Binder design against a Cytophagales NTR domain-containing protein

A tyrosine in a loop just past a short, cysteine-bearing strand marks this site on an NTR domain-containing protein from Cytophagales. The binder was a 72-residue minibinder. All structures and binding effects here were predicted from modelled interfaces, and none was measured.

Target sequence: MKHLLFIIPFLSFANQDFFCSCVYQKLDKHIKDTNAILIGDVISSKEVTGRMYIRYEYIVKVKHYYKARQVEKVVKVVSGAGGGDCGYPFRVGKRYIIFGSTSSLTKGSTLPANTFYTSICDATSPFDAEMQQKLDKRLVRKHP

Starting binder: QVIIHASGGFLYVIFGGKRYAFPLYDKSKESFELLKEFKKKYKNNDDDDDDDDLFRFIRKQLDVRSKQLEAQ

Here is the predicted structure of the unmutated complex.
Amino acid sequence: MKHLLFIIPFLSFANQDFFCSCVYQKLDKHIKDTNAILIGDVISSKEVTGRMYIRYEYIVKVKHYYKARQVEKVVKVVSGAGGGDCGYPFRVGKRYIIFGSTSSLTKGSTLPANTFYTSICDATSPFDAEMQQKLDKRLVRKHP
Amino acid sequence: QVIIHASGGFLYVIFGGKRYAFPLYDKSKESFELLKEFKKKYKNNDDDDDDDDLFRFIRKQLDVRSKQLEAQ
């Protein structure tokens, strides 16, 4: 490794941080552009291995929505493994505010109606009463 | 435009042609203090909600990325 090329030490390894870049967007932009906004509790997680990638599928019990096509009591939230794929590391047993997309996993594909994709670059976050207040000012709660 | 990425144990915020660095390891408490100083410094175009949104997003990025590093 050390003799290959001095120009490529950044390519070589080791204590490589998980690299994910986000372009910041204001909350109102996230609200406008996001298909689903909900508060829910993560019930379980499952690692799913594909040919070229690993992702996580989370079962979320919805407390309420701020934005949704359909109001389901339970949804599936999909995210990457972390690092370069910007995966969101949900923890089972915790509550989150989730901004979810219906069309981001495969090109040209729409996720099932009760399945959403999210990342650390979305406005998704642990539950926070101040953020709930900001959403309450902008949107109406819808209970499943 | 504000760009946020992590590399070399730091969260970088690129804003106004400048690059600000926040440590992610064991110094997360210090990073939150640095974030408070950043917020004070950039309270120029004062829509408090807009500044608060950026501050919250950076804070979330610090929190989530530092936890990912701890899990390694």

The binder's first strand and the loop before it paired with the backbone of target Cys22 and Tyr24. Its second helix ran from the target's charged Lys26, Asp128, Glu130 and Lys134, past Tyr24, to Ile120 and Pro89. Each round mutated the incumbent, the best design so far, and was compared with it. Mutations always refer to the binder.

Round 1 combined D52W, V64W, Q68W and Q72M, which appeared highly detrimental to predicted binding. The variant could not be placed reliably on the target. Binder Asp52 had formed a salt bridge with target Lys134, and binder Val64 and Gln68 had rested against target Pro89. Lost charge and added bulk were both plausible causes.

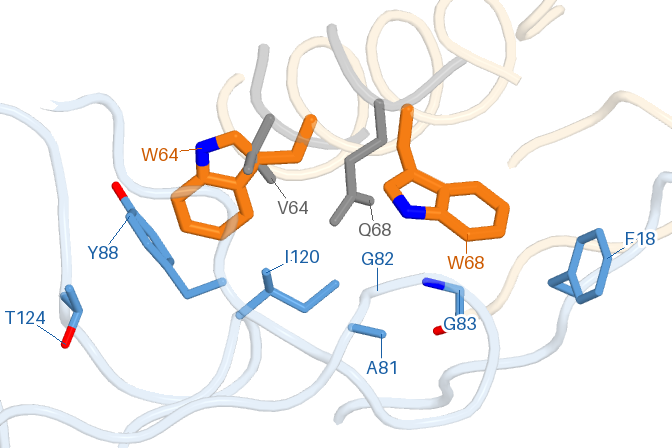
Q68W and V64W near target Gly83, Tyr88 and Ile120, with old side chains gray, new ones orange and target residues blue. Throughout, dashed lines are the polar contacts of just the one model drawn; the text counts only contacts that most of the models share.

When introduced in round 2, A6S, R56S and Q61F severely impaired predicted binding. Binder Ser6 gained a backbone hydrogen bond with target Cys20, and binder Phe61 traded a hydrogen bond to target Ile120 for nonpolar contact. Binder Ser56 lost the arginine's salt bridges to target Asp128 and Glu130, while binder Asp49 and Asp52 let go of target Lys134. The weakened charge network probably outweighed the gains.

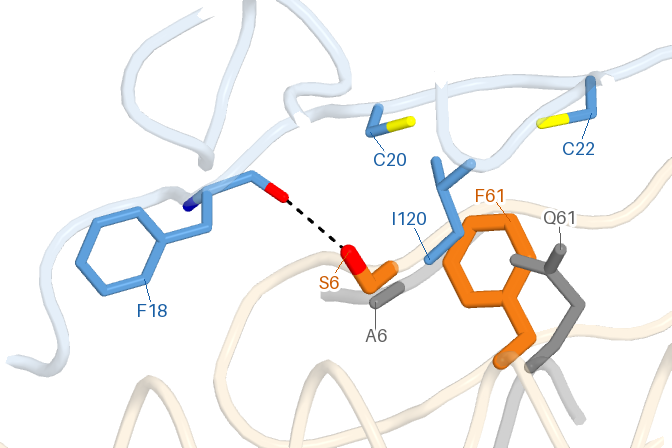
Q61F and A6S beside target Cys20, Cys22 and Ile120.

With R56Q, F57L and Q68I in round 3, the modelled interaction suffered badly. No dependable binding arrangement emerged. The binder had given up Arg56 again, along with the Phe57 ring that lay against target Cys22, Tyr24 and Cys121, and the effects could not be separated.

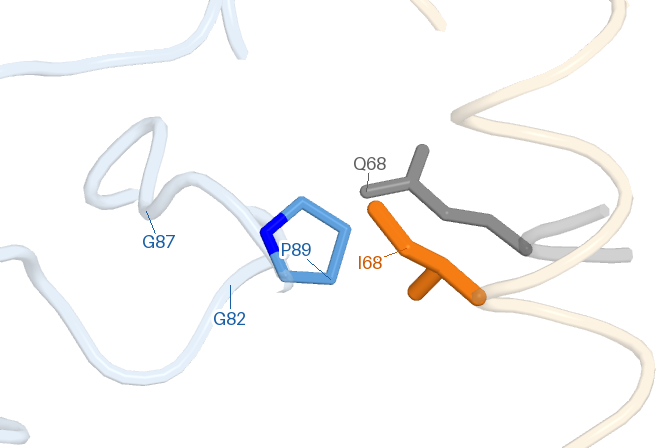
Q68I near target Gly82, Gly87 and Pro89.

Round 4's R56H, R65Q and Q68I appeared very harmful to computed binding. The position of the binder was again uncertain. Arg56 had now been replaced in several failed variants, which suggested that shorter, largely uncharged side chains could not serve the target's acidic pair, though it was never changed alone.

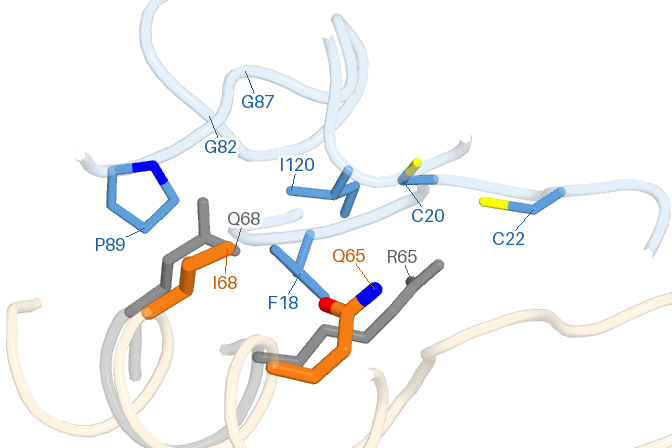
Q68I and R65Q near target Cys20, Pro89 and Ile120.

Introduced in round 5, K67E and Q68I improved predicted binding and were carried forward. Binder Lys67 had made no lasting contact, whereas glutamate formed a salt bridge with target Arg91, plausibly the main gain. Binder Ile68 gave up a hydrogen bond to target Gly87 but stayed against Pro89, a suitable nonpolar partner. Q68I alone was therefore unlikely to explain the earlier failures.

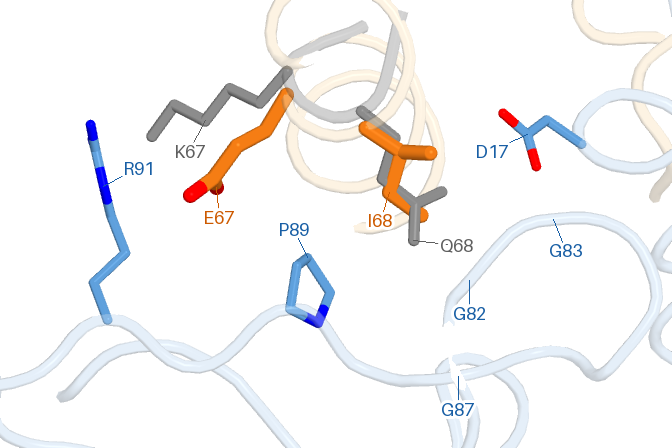
Q68I and K67E near target Gly87, Pro89 and Arg91.

With V2I, H5F and K36E in round 6, the modelled interaction benefited, and this variant became the incumbent. Binder Ile2 kept the backbone bond and side-chain contact with target Tyr24, binder Phe5 lay on target Ser21 as histidine had, and position 36 stayed off the interface. More hydrophobic surface may have helped, but the unchanged contacts did not explain the gain.

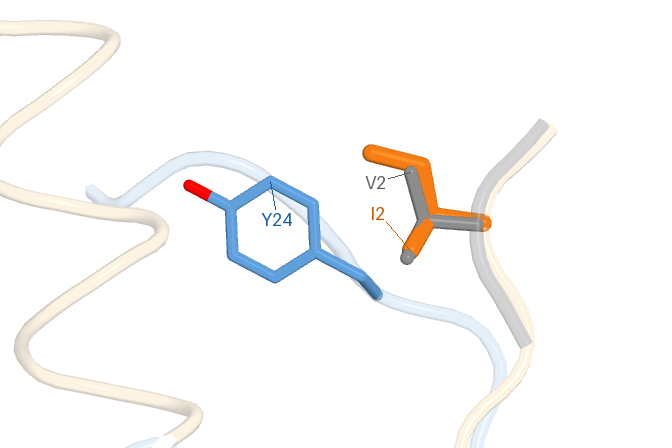
V2I beside target Tyr24.

In round 7, A6F, L54I and R65W appeared strongly detrimental to predicted binding. The model found no trustworthy placement. Binder Ala6 and Arg65 had both been near target Cys20, where large rings may not have fitted. Branching at position 54 could also have disturbed the helix where leucine had met target Tyr24.

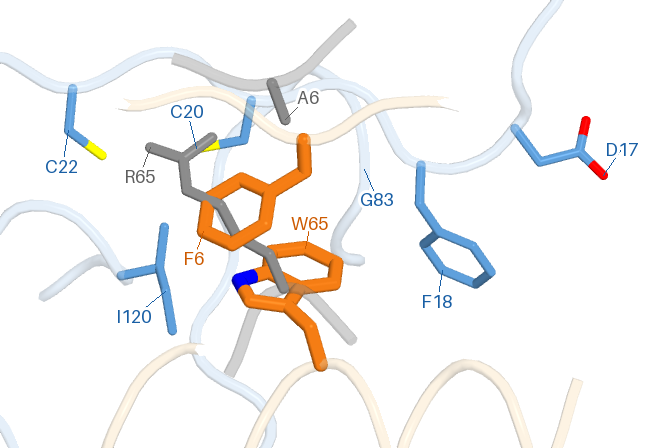
A6F and R65W near target Phe18, Cys20 and Ile120.

When introduced in round 8, A6V, D49Q and F57M greatly impaired computed binding. Binder Val6 only grazed the target, and Gln49 lost the aspartate's salt bridges to target Lys134 and Arg138. Binder Met57 still reached target Tyr24 but no longer Cys121, suggesting that a flexible chain filled this space less well than a ring.

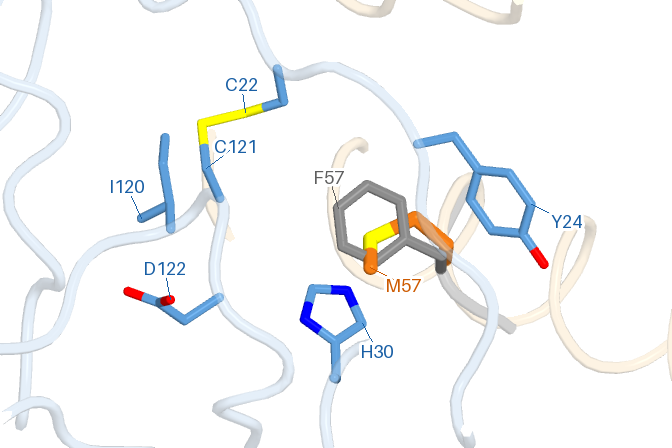
F57M among target Cys22, Tyr24 and Cys121.

With I4L, L54F and V64S in round 9, the predicted interaction suffered. Binder Leu4 kept the strand pairing and added contact with target Tyr24, and binder Phe54 kept the leucine's contacts. The clearest loss was at binder Ser64, which touched target Pro89 but, unlike valine, not Tyr88 or Ile120. A small polar side chain seemed a poor match for that hydrophobic patch.

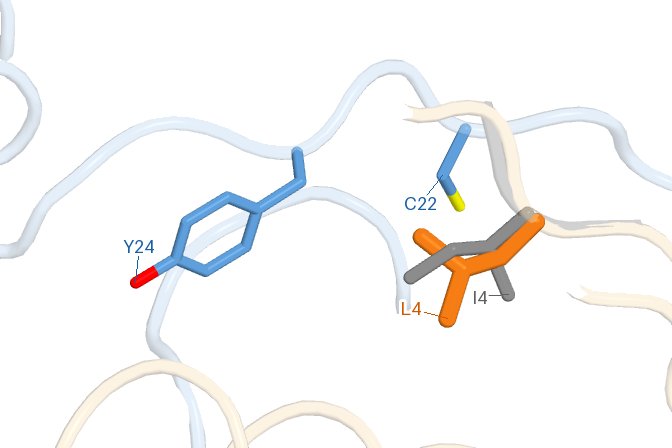
I4L beside target Cys22 and Tyr24.

Round 10's A6L, G8K and V64T appeared detrimental to modelled binding. Binder Leu6 and Lys8 merely brushed the target. Binder Thr64, although shaped like valine, lost target Tyr88 and Ile120 just as serine had, which pointed to polarity as a problem there. Binder Lys60 also lost its hydrogen bond to target Ile120.

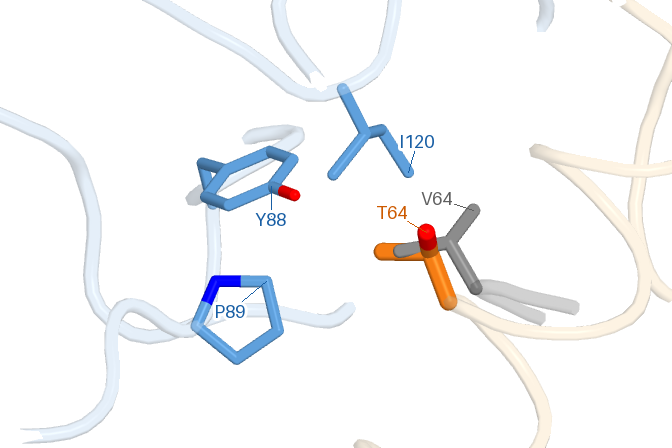
V64T near target Tyr88, Pro89 and Ile120.

Introduced in round 11, K60E and L69M had essentially no effect on predicted binding, and the incumbent stayed. Binder Lys60 had hydrogen-bonded to the backbone of target Ile120, Asp122 and Thr124, whereas glutamate simply leaned on Ser125. Binder Met69 made no lasting contact. The lysine's bonds may have been worth less than they looked, or were offset by a new contact between binder Ile68 and target Ile120.

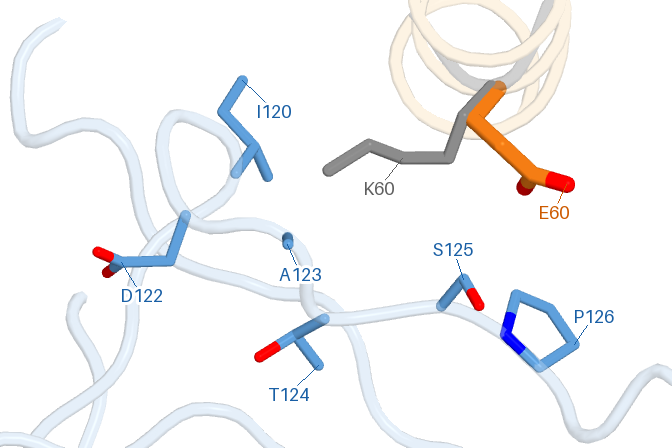
K60E beside target Ile120, Asp122, Thr124 and Ser125.

With A6Q, S7A and R65D in round 12, the computed interaction suffered heavily. Binder Gln6 gained a backbone bond with target Cys20, but binder Ala7 left target Phe19 and binder Asp65 lost the arginine's hold on target Cys20 and Ile120. The bridge from binder Glu67 to target Arg91 also vanished, perhaps because the added negative charge unsettled that end of the helix.

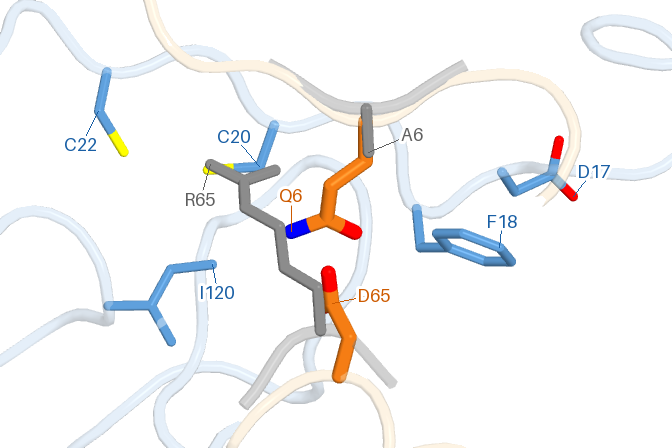
A6Q and R65D near target Phe18, Cys20 and Ile120.

In round 13, F5H, G9N and E67K appeared unfavorable for predicted binding. Binder His5 still lay on target Ser21, while binder Asn9 lost the glycine's backbone bond to target Asp17. Restoring lysine at 67 removed the salt bridge to target Arg91, which supported the value of an acid there without isolating it.

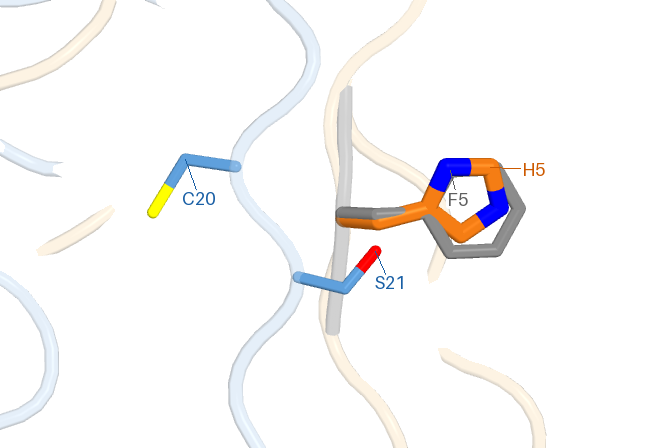
F5H beside target Cys20 and Ser21.

When introduced in round 14, F15V, S31G, L34K and R65Q improved modelled binding and were carried forward. Positions 15, 31 and 34 lay off the interface. Binder Gln65 lost the hydrogen bond to target Cys20 and only skimmed Ile120, while binder Ile3 gained contact with target Val23. These contacts did not readily explain the gain, but Arg65 was evidently dispensable in this background.

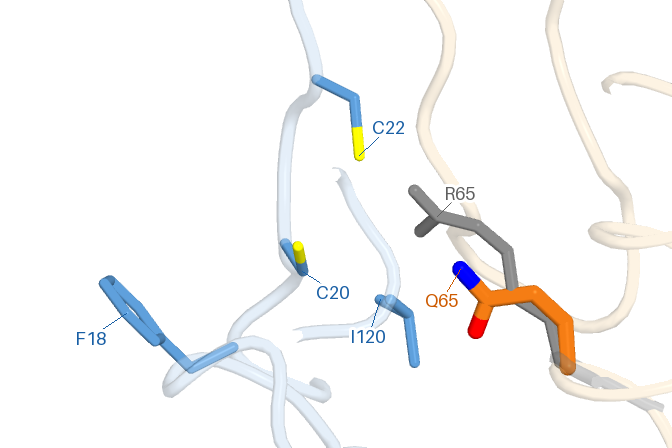
R65Q near target Cys20, Cys22 and Ile120.

With L54W and F57M in round 15, the predicted interaction suffered sharply. Binder Trp54 spread across target Tyr24, Gln25 and Lys26 but lost the backbone hydrogen bond to Tyr24, and binder Met57 again missed target Cys121. Contacts with target Phe19, Val23 and Ile120 were also lost, suggesting that the binder had shifted.

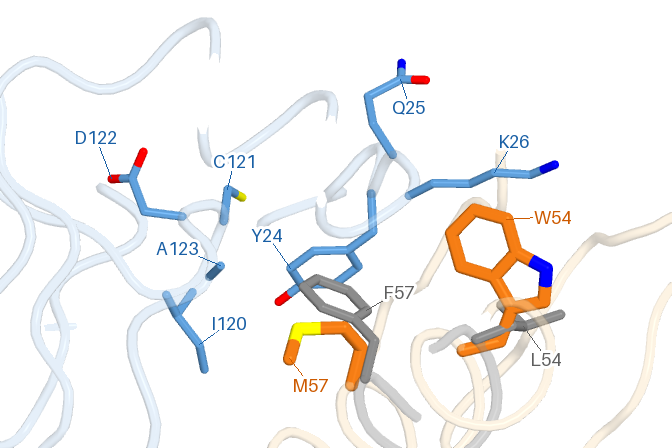
F57M and L54W near target Tyr24, Lys26 and Cys121.

Round 16's F5I, S7I, Q61L and I68T appeared detrimental to computed binding. The new strand isoleucines kept their predecessors' contacts, but binder Leu61 could not make the glutamine's hydrogen bond to target Ile120. Binder Thr68 left target Pro89 for Gly83, and contacts with target Tyr88 and Arg91 loosened too, so the end of the helix probably sat less well.

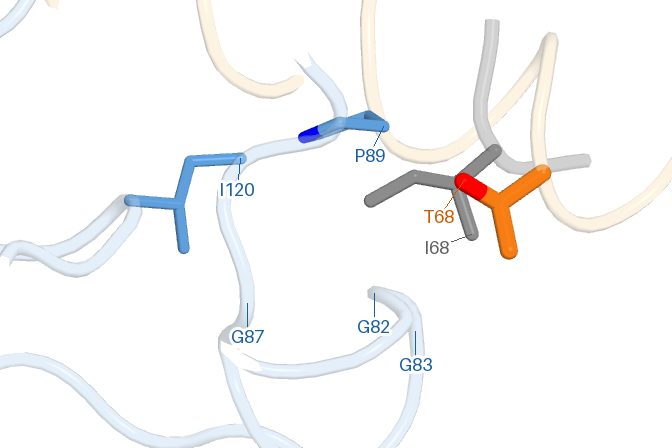
I68T near target Gly83, Gly87 and Pro89.

The best design overall came from round 14 and carried V2I, H5F, F15V, S31G, L34K, K36E, R65Q, K67E and Q68I. It was predicted to bind far better than the start, with a confidently modelled interface.

Final binder: QIIIFASGGFLYVIVGGKRYAFPLYDKSKEGFEKLEEFKKKYKNNDDDDDDDDLFRFIRKQLDVQSEILEAQ

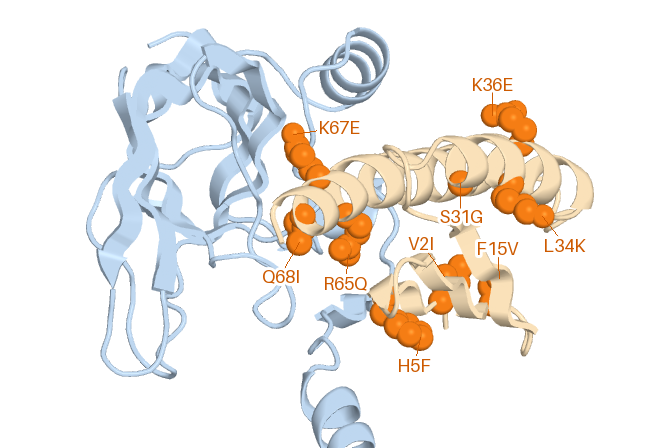
The final complex, with the target pale blue, the binder pale orange and side chains that differ from the start as orange spheres.

Mutations always came in groups, so preferences at single positions remained inferences. The predictions favored a binder strand paired with target Cys22 and Tyr24, with isoleucines at 2 to 4 and Phe5 over target Phe19 and Ser21. On the helix they favored Leu54 against target Tyr24, an aromatic Phe57 reaching target Cys121, Gln61 bonded to the backbone of target Ile120, and medium-sized nonpolar Val64 and Ile68 at the patch around target Pro89. They also favored complementary charges: binder Arg56 for target Asp128 and Glu130, binder Glu67 for target Arg91, and binder Asp50, Asp52 and Asp53 for target Lys26 and Lys134.

Position 60 tolerated charge reversal, and 65 accepted glutamine. The predictions argued against replacing binder Arg56 or Phe57, enlarging Ala6, putting a polar residue at 64 or an acid at 65, and crowding the helix face with tryptophan.